Changing a minibinder against a clostridial HEAT repeat protein

The target is a HEAT repeat domain-containing protein from Clostridia, possibly one domain of it: MTEETKLKIMNELQQHGYAINNINDLFNISHKDRKLIPYLLELLDYLSDERDKEFVVRCLGVKGFTEAIPKLLTEFKSAKNNYYRWAIANSINIIHSMTIEKELIELSSSKKYGTGRQMLVLSLGEYKSDLSLNCLVSLLNDEEVRGHALQALGKCGNPEVLSYIEMYCNSENNWIKKVAINAAKKIKRKYL

The starting design is a 63-residue minibinder: MEKEIRKLALMFVENPEELKEEMKEFKEKLEEKWEELSDDDKDELESGGYYDDLYNIFKRYLD

The site is mostly helical. The binder's first helix lies against target F27, F55, R58 and C59, its fourth meets target Y83, W86 and N90, and its third reaches target K155 and K185. All structures and binding outcomes here come from computation, not measurement. Each variant is made from the best design so far and compared with it, and only improvements are carried forward.

Does M to K at position 11 weaken the predicted interaction between binder and target?

Result: No, the predicted interaction is essentially unaffected, and M11 stays. Lysine rests against target F27 from the first helix just as methionine does, probably using the hydrocarbon part of its side chain.

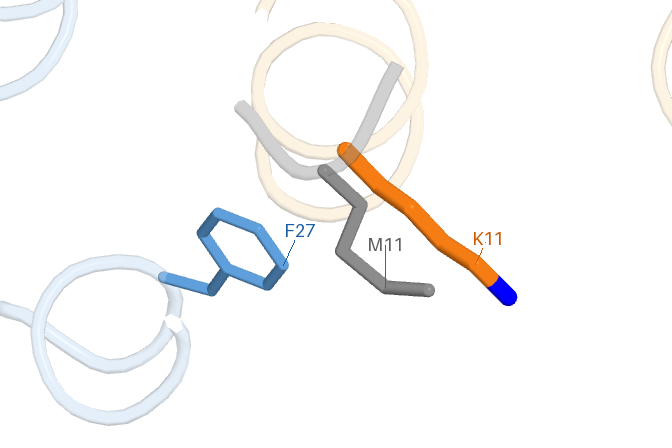
M to K at position 11 beside target F27, with the old side chain gray, the new one orange and the target blue. Throughout, dashed lines are the polar contacts of just the one model drawn; the text follows the consensus of the predictions, so the two can differ.

Would you keep the variant with E to M at position 14, or drop it?

Result: Keep it; predicted binding improves. This first-helix residue trades its salt bridge with target K6 for nonpolar contact, while still touching target I23, F27 and F55 and keeping its backbone hydrogen bond to target M1. Methionine probably suits this greasy patch better than a charged group does. Binder N15 also gains a hydrogen bond to target K6, and binder D43 a salt bridge with target K186.

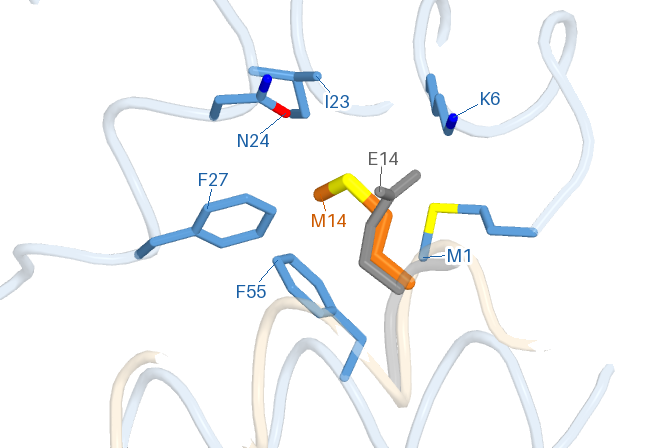
E to M at position 14, with target M1, K6, I23, F27 and F55.

Is P to L at position 16, with D to N at position 43, something I'd regret ordering?

Result: Probably; predicted binding gets worse. Neither residue at loop position 16 makes steady contact with the target. In the third helix, N43 gives up the salt bridge with target K186 and hydrogen-bonds to target N182. The cost could come from the lost charge or from removing a proline that restrains the loop.

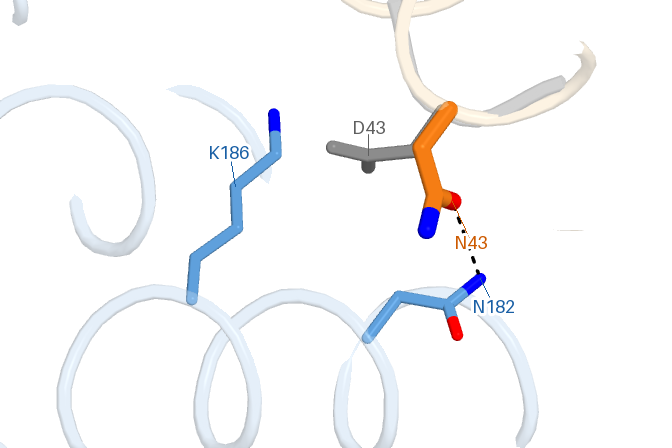
D to N at position 43, with target N182 and K186.

Would D to G at position 52, with D to E at position 53, likely compromise the binder's modelled hold?

Result: Unlikely; the hold is predicted to stay about the same, and neither change is kept. In the fourth helix, G52 loses the hydrogen bond to target H148 and only grazes target W86. Binder E53 loses contact with target W86 and N90 but preserves the salt bridge with target R58. New hydrogen bonds from binder G49 and N56 may compensate.

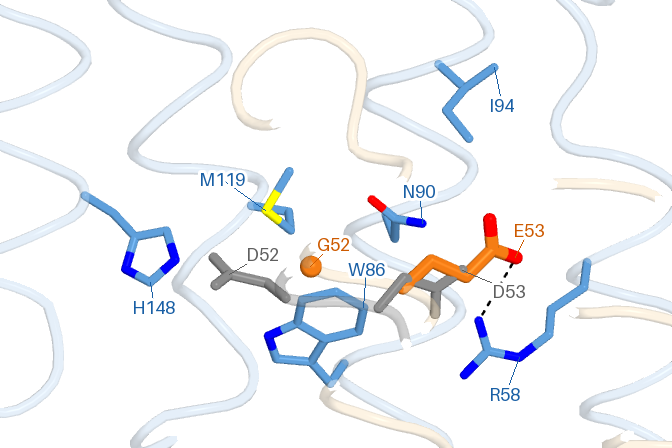
D to G at position 52 and D to E at position 53, with target R58, W86, N90 and H148.

Does E to D at position 31 weaken the computed interaction?

Result: No, the computed interaction tightens, and D31 joins the best design so far. Neither side chain at this second-helix position has a steady target partner. Elsewhere, the backbone of binder G49 gains a hydrogen bond to target N90, while other polar contacts disappear, including the salt bridge from binder D43 to target K186. The contacts do not explain the gain.

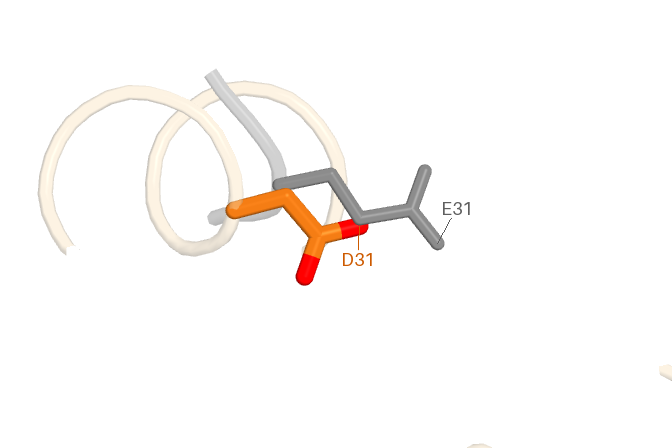
E to D at position 31, with no target residue near enough to draw.

Would you keep or drop the variant with V to H at position 13?

Result: Drop it; predicted binding suffers badly. Valine in the first helix fits against target E54, F55 and R58, whereas with histidine the binder cannot be placed reliably. The larger, more polar ring may not fit there.

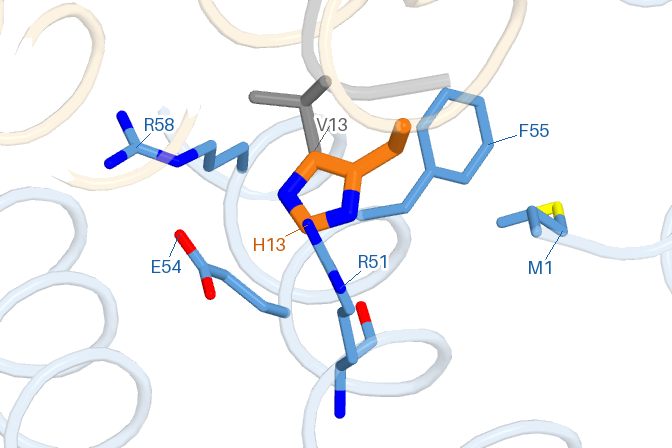
V to H at position 13, with target R51, E54, F55 and R58.

Would I regret ordering L to I at position 10?

Result: Probably; binding is predicted to get worse. Leucine in the first helix touches target F27, F55, R58 and C59, and isoleucine no longer reaches C59. Binder V13 also loses contact with target F55. The side chains are equal in size, so the position of the branch seems to matter.

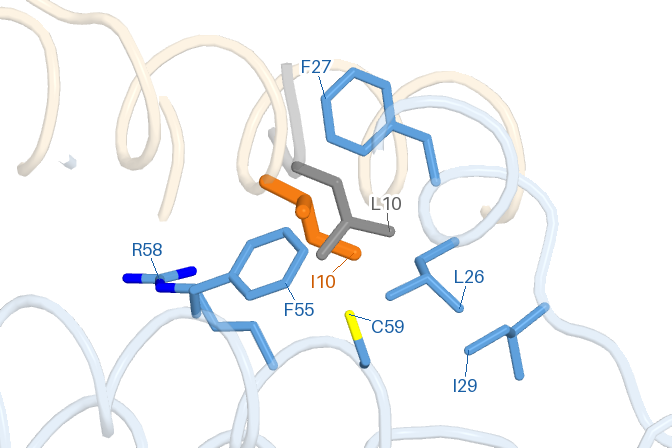
L to I at position 10, with target F27, F55, R58 and C59.

Would V to Y at position 13 likely compromise the predicted hold on the target?

Result: Yes, the predicted hold is far weaker. Valine's contacts with target E54, F55 and R58 give way to a complex with no dependable arrangement. Together with the histidine variant, this suggests too little room for a ring.

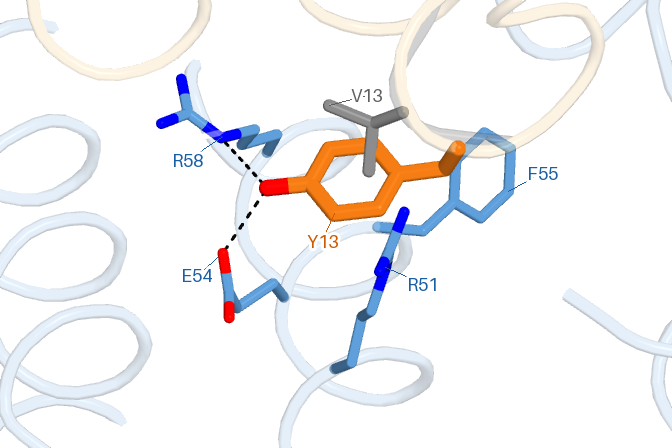
V to Y at position 13, with target R51, E54, F55 and R58.

Does S to T at position 47, with D to P at position 52, weaken the modelled interaction?

Result: No, the modelled interaction tightens, and both changes are kept. In the third helix, serine only brushes target N93 and K155, whereas threonine sits against target L122 and Q151 and makes a backbone hydrogen bond to target K155. Proline keeps aspartate's contacts with target W86 and M119, and its nonpolar ring may suit them better. Binder D43 regains its salt bridge with target K186, and binder E46 gains a hydrogen bond to target W175. Neither change can be credited alone.

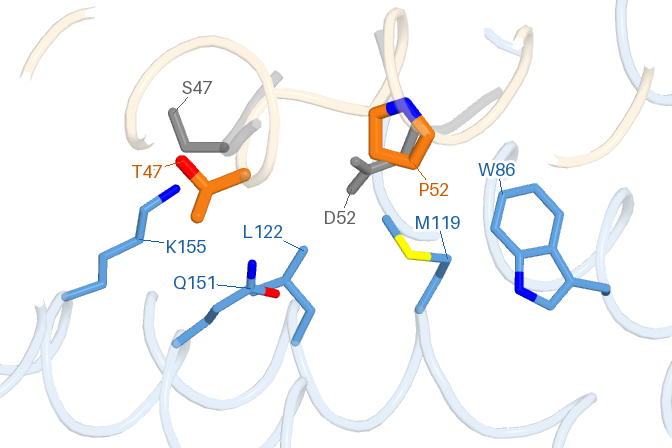
S to T at position 47 and D to P at position 52, with target W86, M119, L122, Q151 and K155.

Would you keep or drop the variant with R to W at position 6 and E to Y at position 46?

Result: Drop it; computed binding suffers greatly. Arginine in the first helix hydrogen-bonds to the backbone of target I29, R58, C59 and G61. Tryptophan keeps the bonds to R58 and G61 but merely leans on the others. In the third helix, tyrosine replaces glutamate's hydrogen bonds to target Q151 and W175 with a bond to target H148. Either disrupted network could account for the loss.

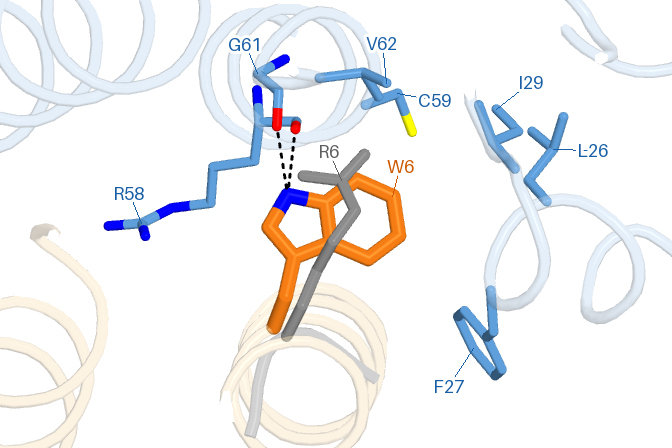
R to W at position 6, with target I29, R58, C59 and G61.

Is D to E at position 40, with I to E at position 57, an order I'd regret?

Result: Probably; modelled binding gets worse. In the third helix, E40 preserves the salt bridge with target R189. In the fourth, E57 still touches target R58 and adds salt bridges with target R51 and R58, but lies near the negative target E54. Repulsion and the cost of stripping water from a charge may outweigh the new pairs, though the two changes are not tested separately.

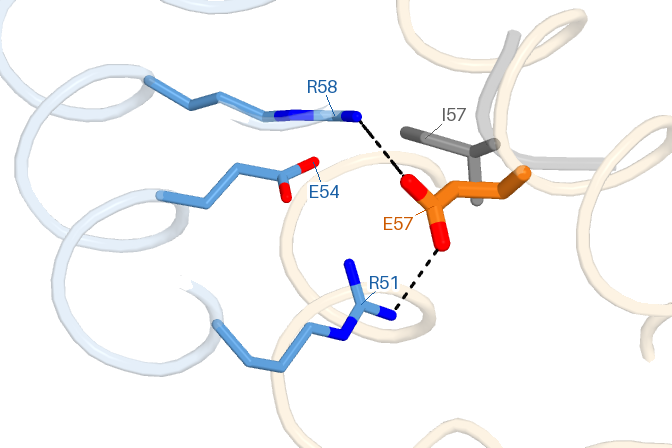
I to E at position 57, with target R51, E54 and R58.

Would D to H at position 43, with R to A at position 60, likely compromise the computed hold?

Result: Yes, the hold is expected to weaken. Histidine touches target Q151 and N182 instead of pairing with target K186. In the fourth helix, alanine keeps contact with target Y83 but loses arginine's salt bridge with target E54. Either loss could contribute.

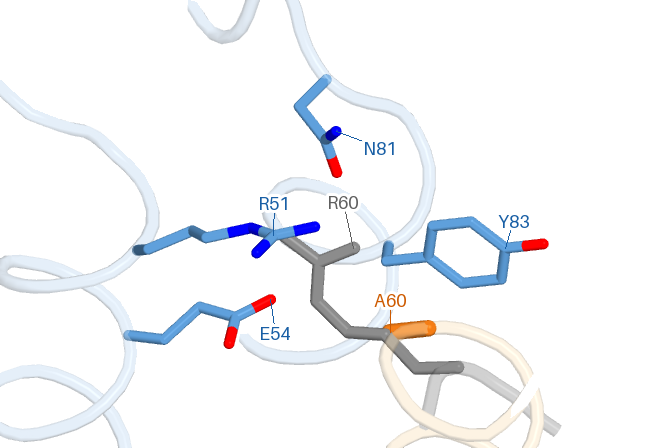
R to A at position 60, with target R51, E54 and Y83.

Does P to S at position 52, with Y to E at position 61, weaken the predicted interaction?

Result: No, the prediction is essentially unchanged, so P52 and Y61 stay. Serine keeps contact with target W86 but loses target M119. Further along the fourth helix, glutamate swaps tyrosine's faint contact with target E54 for a salt bridge with target R51. The effects may cancel, or both may be small.

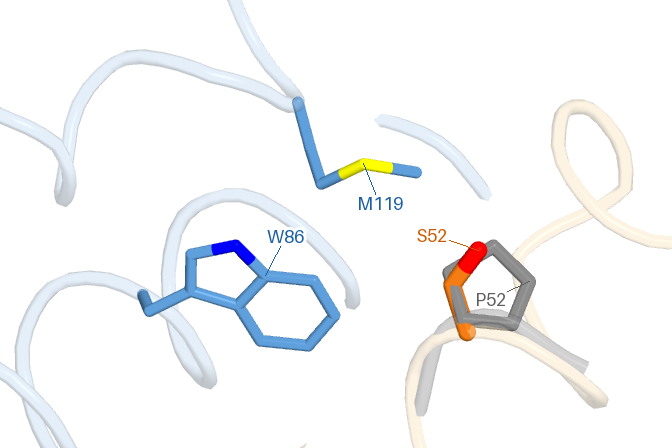
P to S at position 52, with target W86 and M119.

Would you keep the variant with N to D at position 15, or drop it?

Result: Drop it; predicted binding falls sharply. This loop residue's hydrogen bond to target K6 becomes a salt bridge, but the binder shifts on the target. Binder R6 loses its bond to target I29, binder L10 leaves target C59, and binder V13 leaves target R58. The new charge pair apparently cannot repay the disturbance to the first helix.

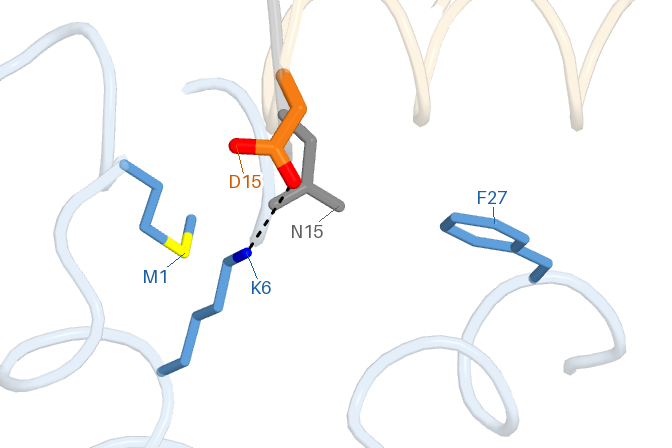
N to D at position 15, with target M1, K6 and F27.

Is R to H at position 60 something I'd regret ordering?

Result: Not really; predicted binding is about the same, and R60 stays. Histidine keeps contact with target Y83 and sheds both the salt bridge with target E54 and the closeness to the like-charged target R51. Binder Y61 gains a hydrogen bond to target E54. The bridge looks dispensable, which hints that D43 mattered when positions 43 and 60 changed together, although alanine is much smaller than histidine.

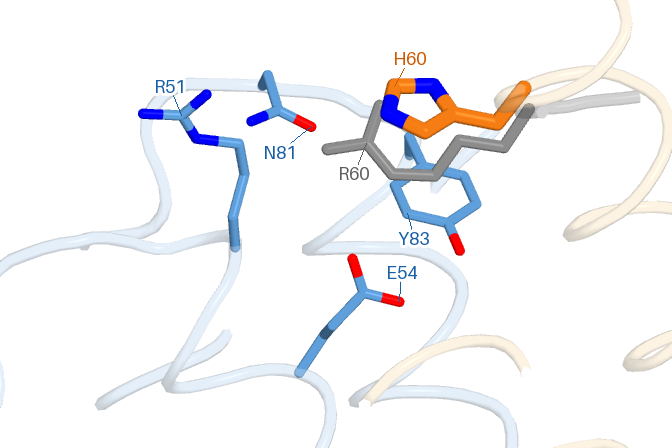
R to H at position 60, with target R51, E54 and Y83.

Would K to L at position 7 likely compromise the modelled hold?

Result: Unlikely; the modelled hold hardly moves, and K7 stays. Lysine in the first helix lies against target F27, while leucine only skims target F27 and N28, so the more hydrophobic side chain seems to find little to bury.

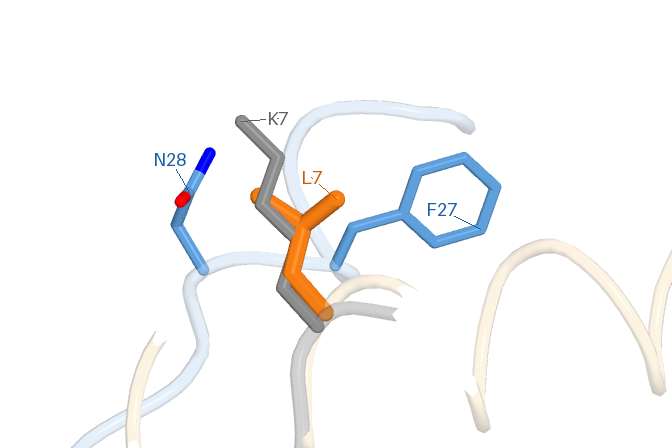
K to L at position 7, with target F27 and N28.

Does D to A at position 43, with I to M at position 57, weaken the computed interaction?

Result: Yes, the computed interaction is much weaker. Alanine loses the salt bridge with target K186 and finds no steady replacement, and methionine scarcely reaches target R58, where isoleucine rested. Binder D53 also fits less closely against target R58. Every variant replacing D43 fares worse, but each carries another change, so its share remains uncertain.

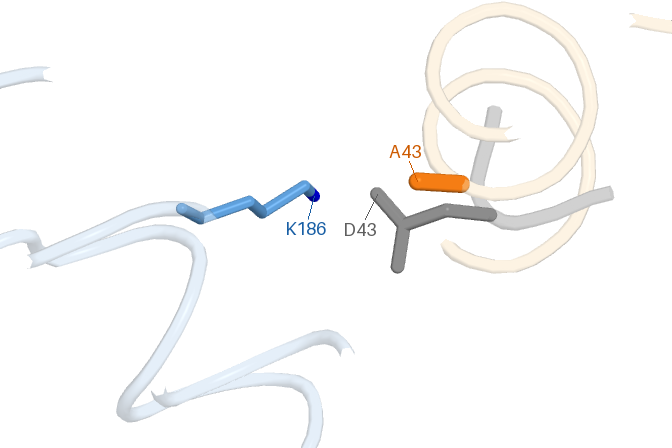
D to A at position 43, with target K186.

The best design overall carries E to M at position 14, E to D at position 31, S to T at position 47 and D to P at position 52. It is predicted to bind far better than the start, with a confidently modelled interface.

Its sequence is: MEKEIRKLALMFVMNPEELKEEMKEFKEKLDEKWEELSDDDKDELETGGYYPDLYNIFKRYLD

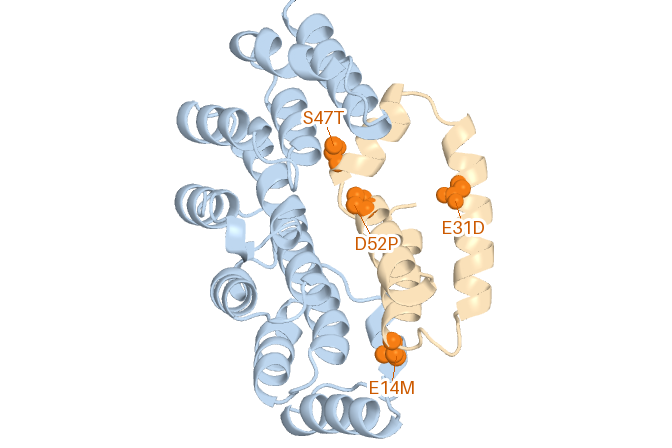
The whole final complex, with the target pale blue, the binder pale orange and side chains that differ from the start as orange spheres.

The predictions favor a first helix fitted closely to the patch around target F27 and F55, with leucine at binder position 10, a compact valine at 13 and a nonpolar methionine at 14. They support retaining binder R6 for its hydrogen bonds to the target backbone, and a neutral N15 beside target K6. Binder positions 7 and 11 tolerate the changes tried.

Elsewhere the evidence comes mostly from paired changes. The favored third helix offers acidic residues at 39, 40 and 43 to target K185, R189 and K186, a hydrogen-bonding glutamate at 46, and threonine at 47 against target L122. The favored fourth helix sets P52 against target W86 and M119, and an acid at 53 and isoleucine at 57 against target R58, with some latitude at 52, 60 and 61. The predictions argue against rings at binder position 13, isoleucine at 10 and aspartate at 15, and against assuming that an added salt bridge makes a better design.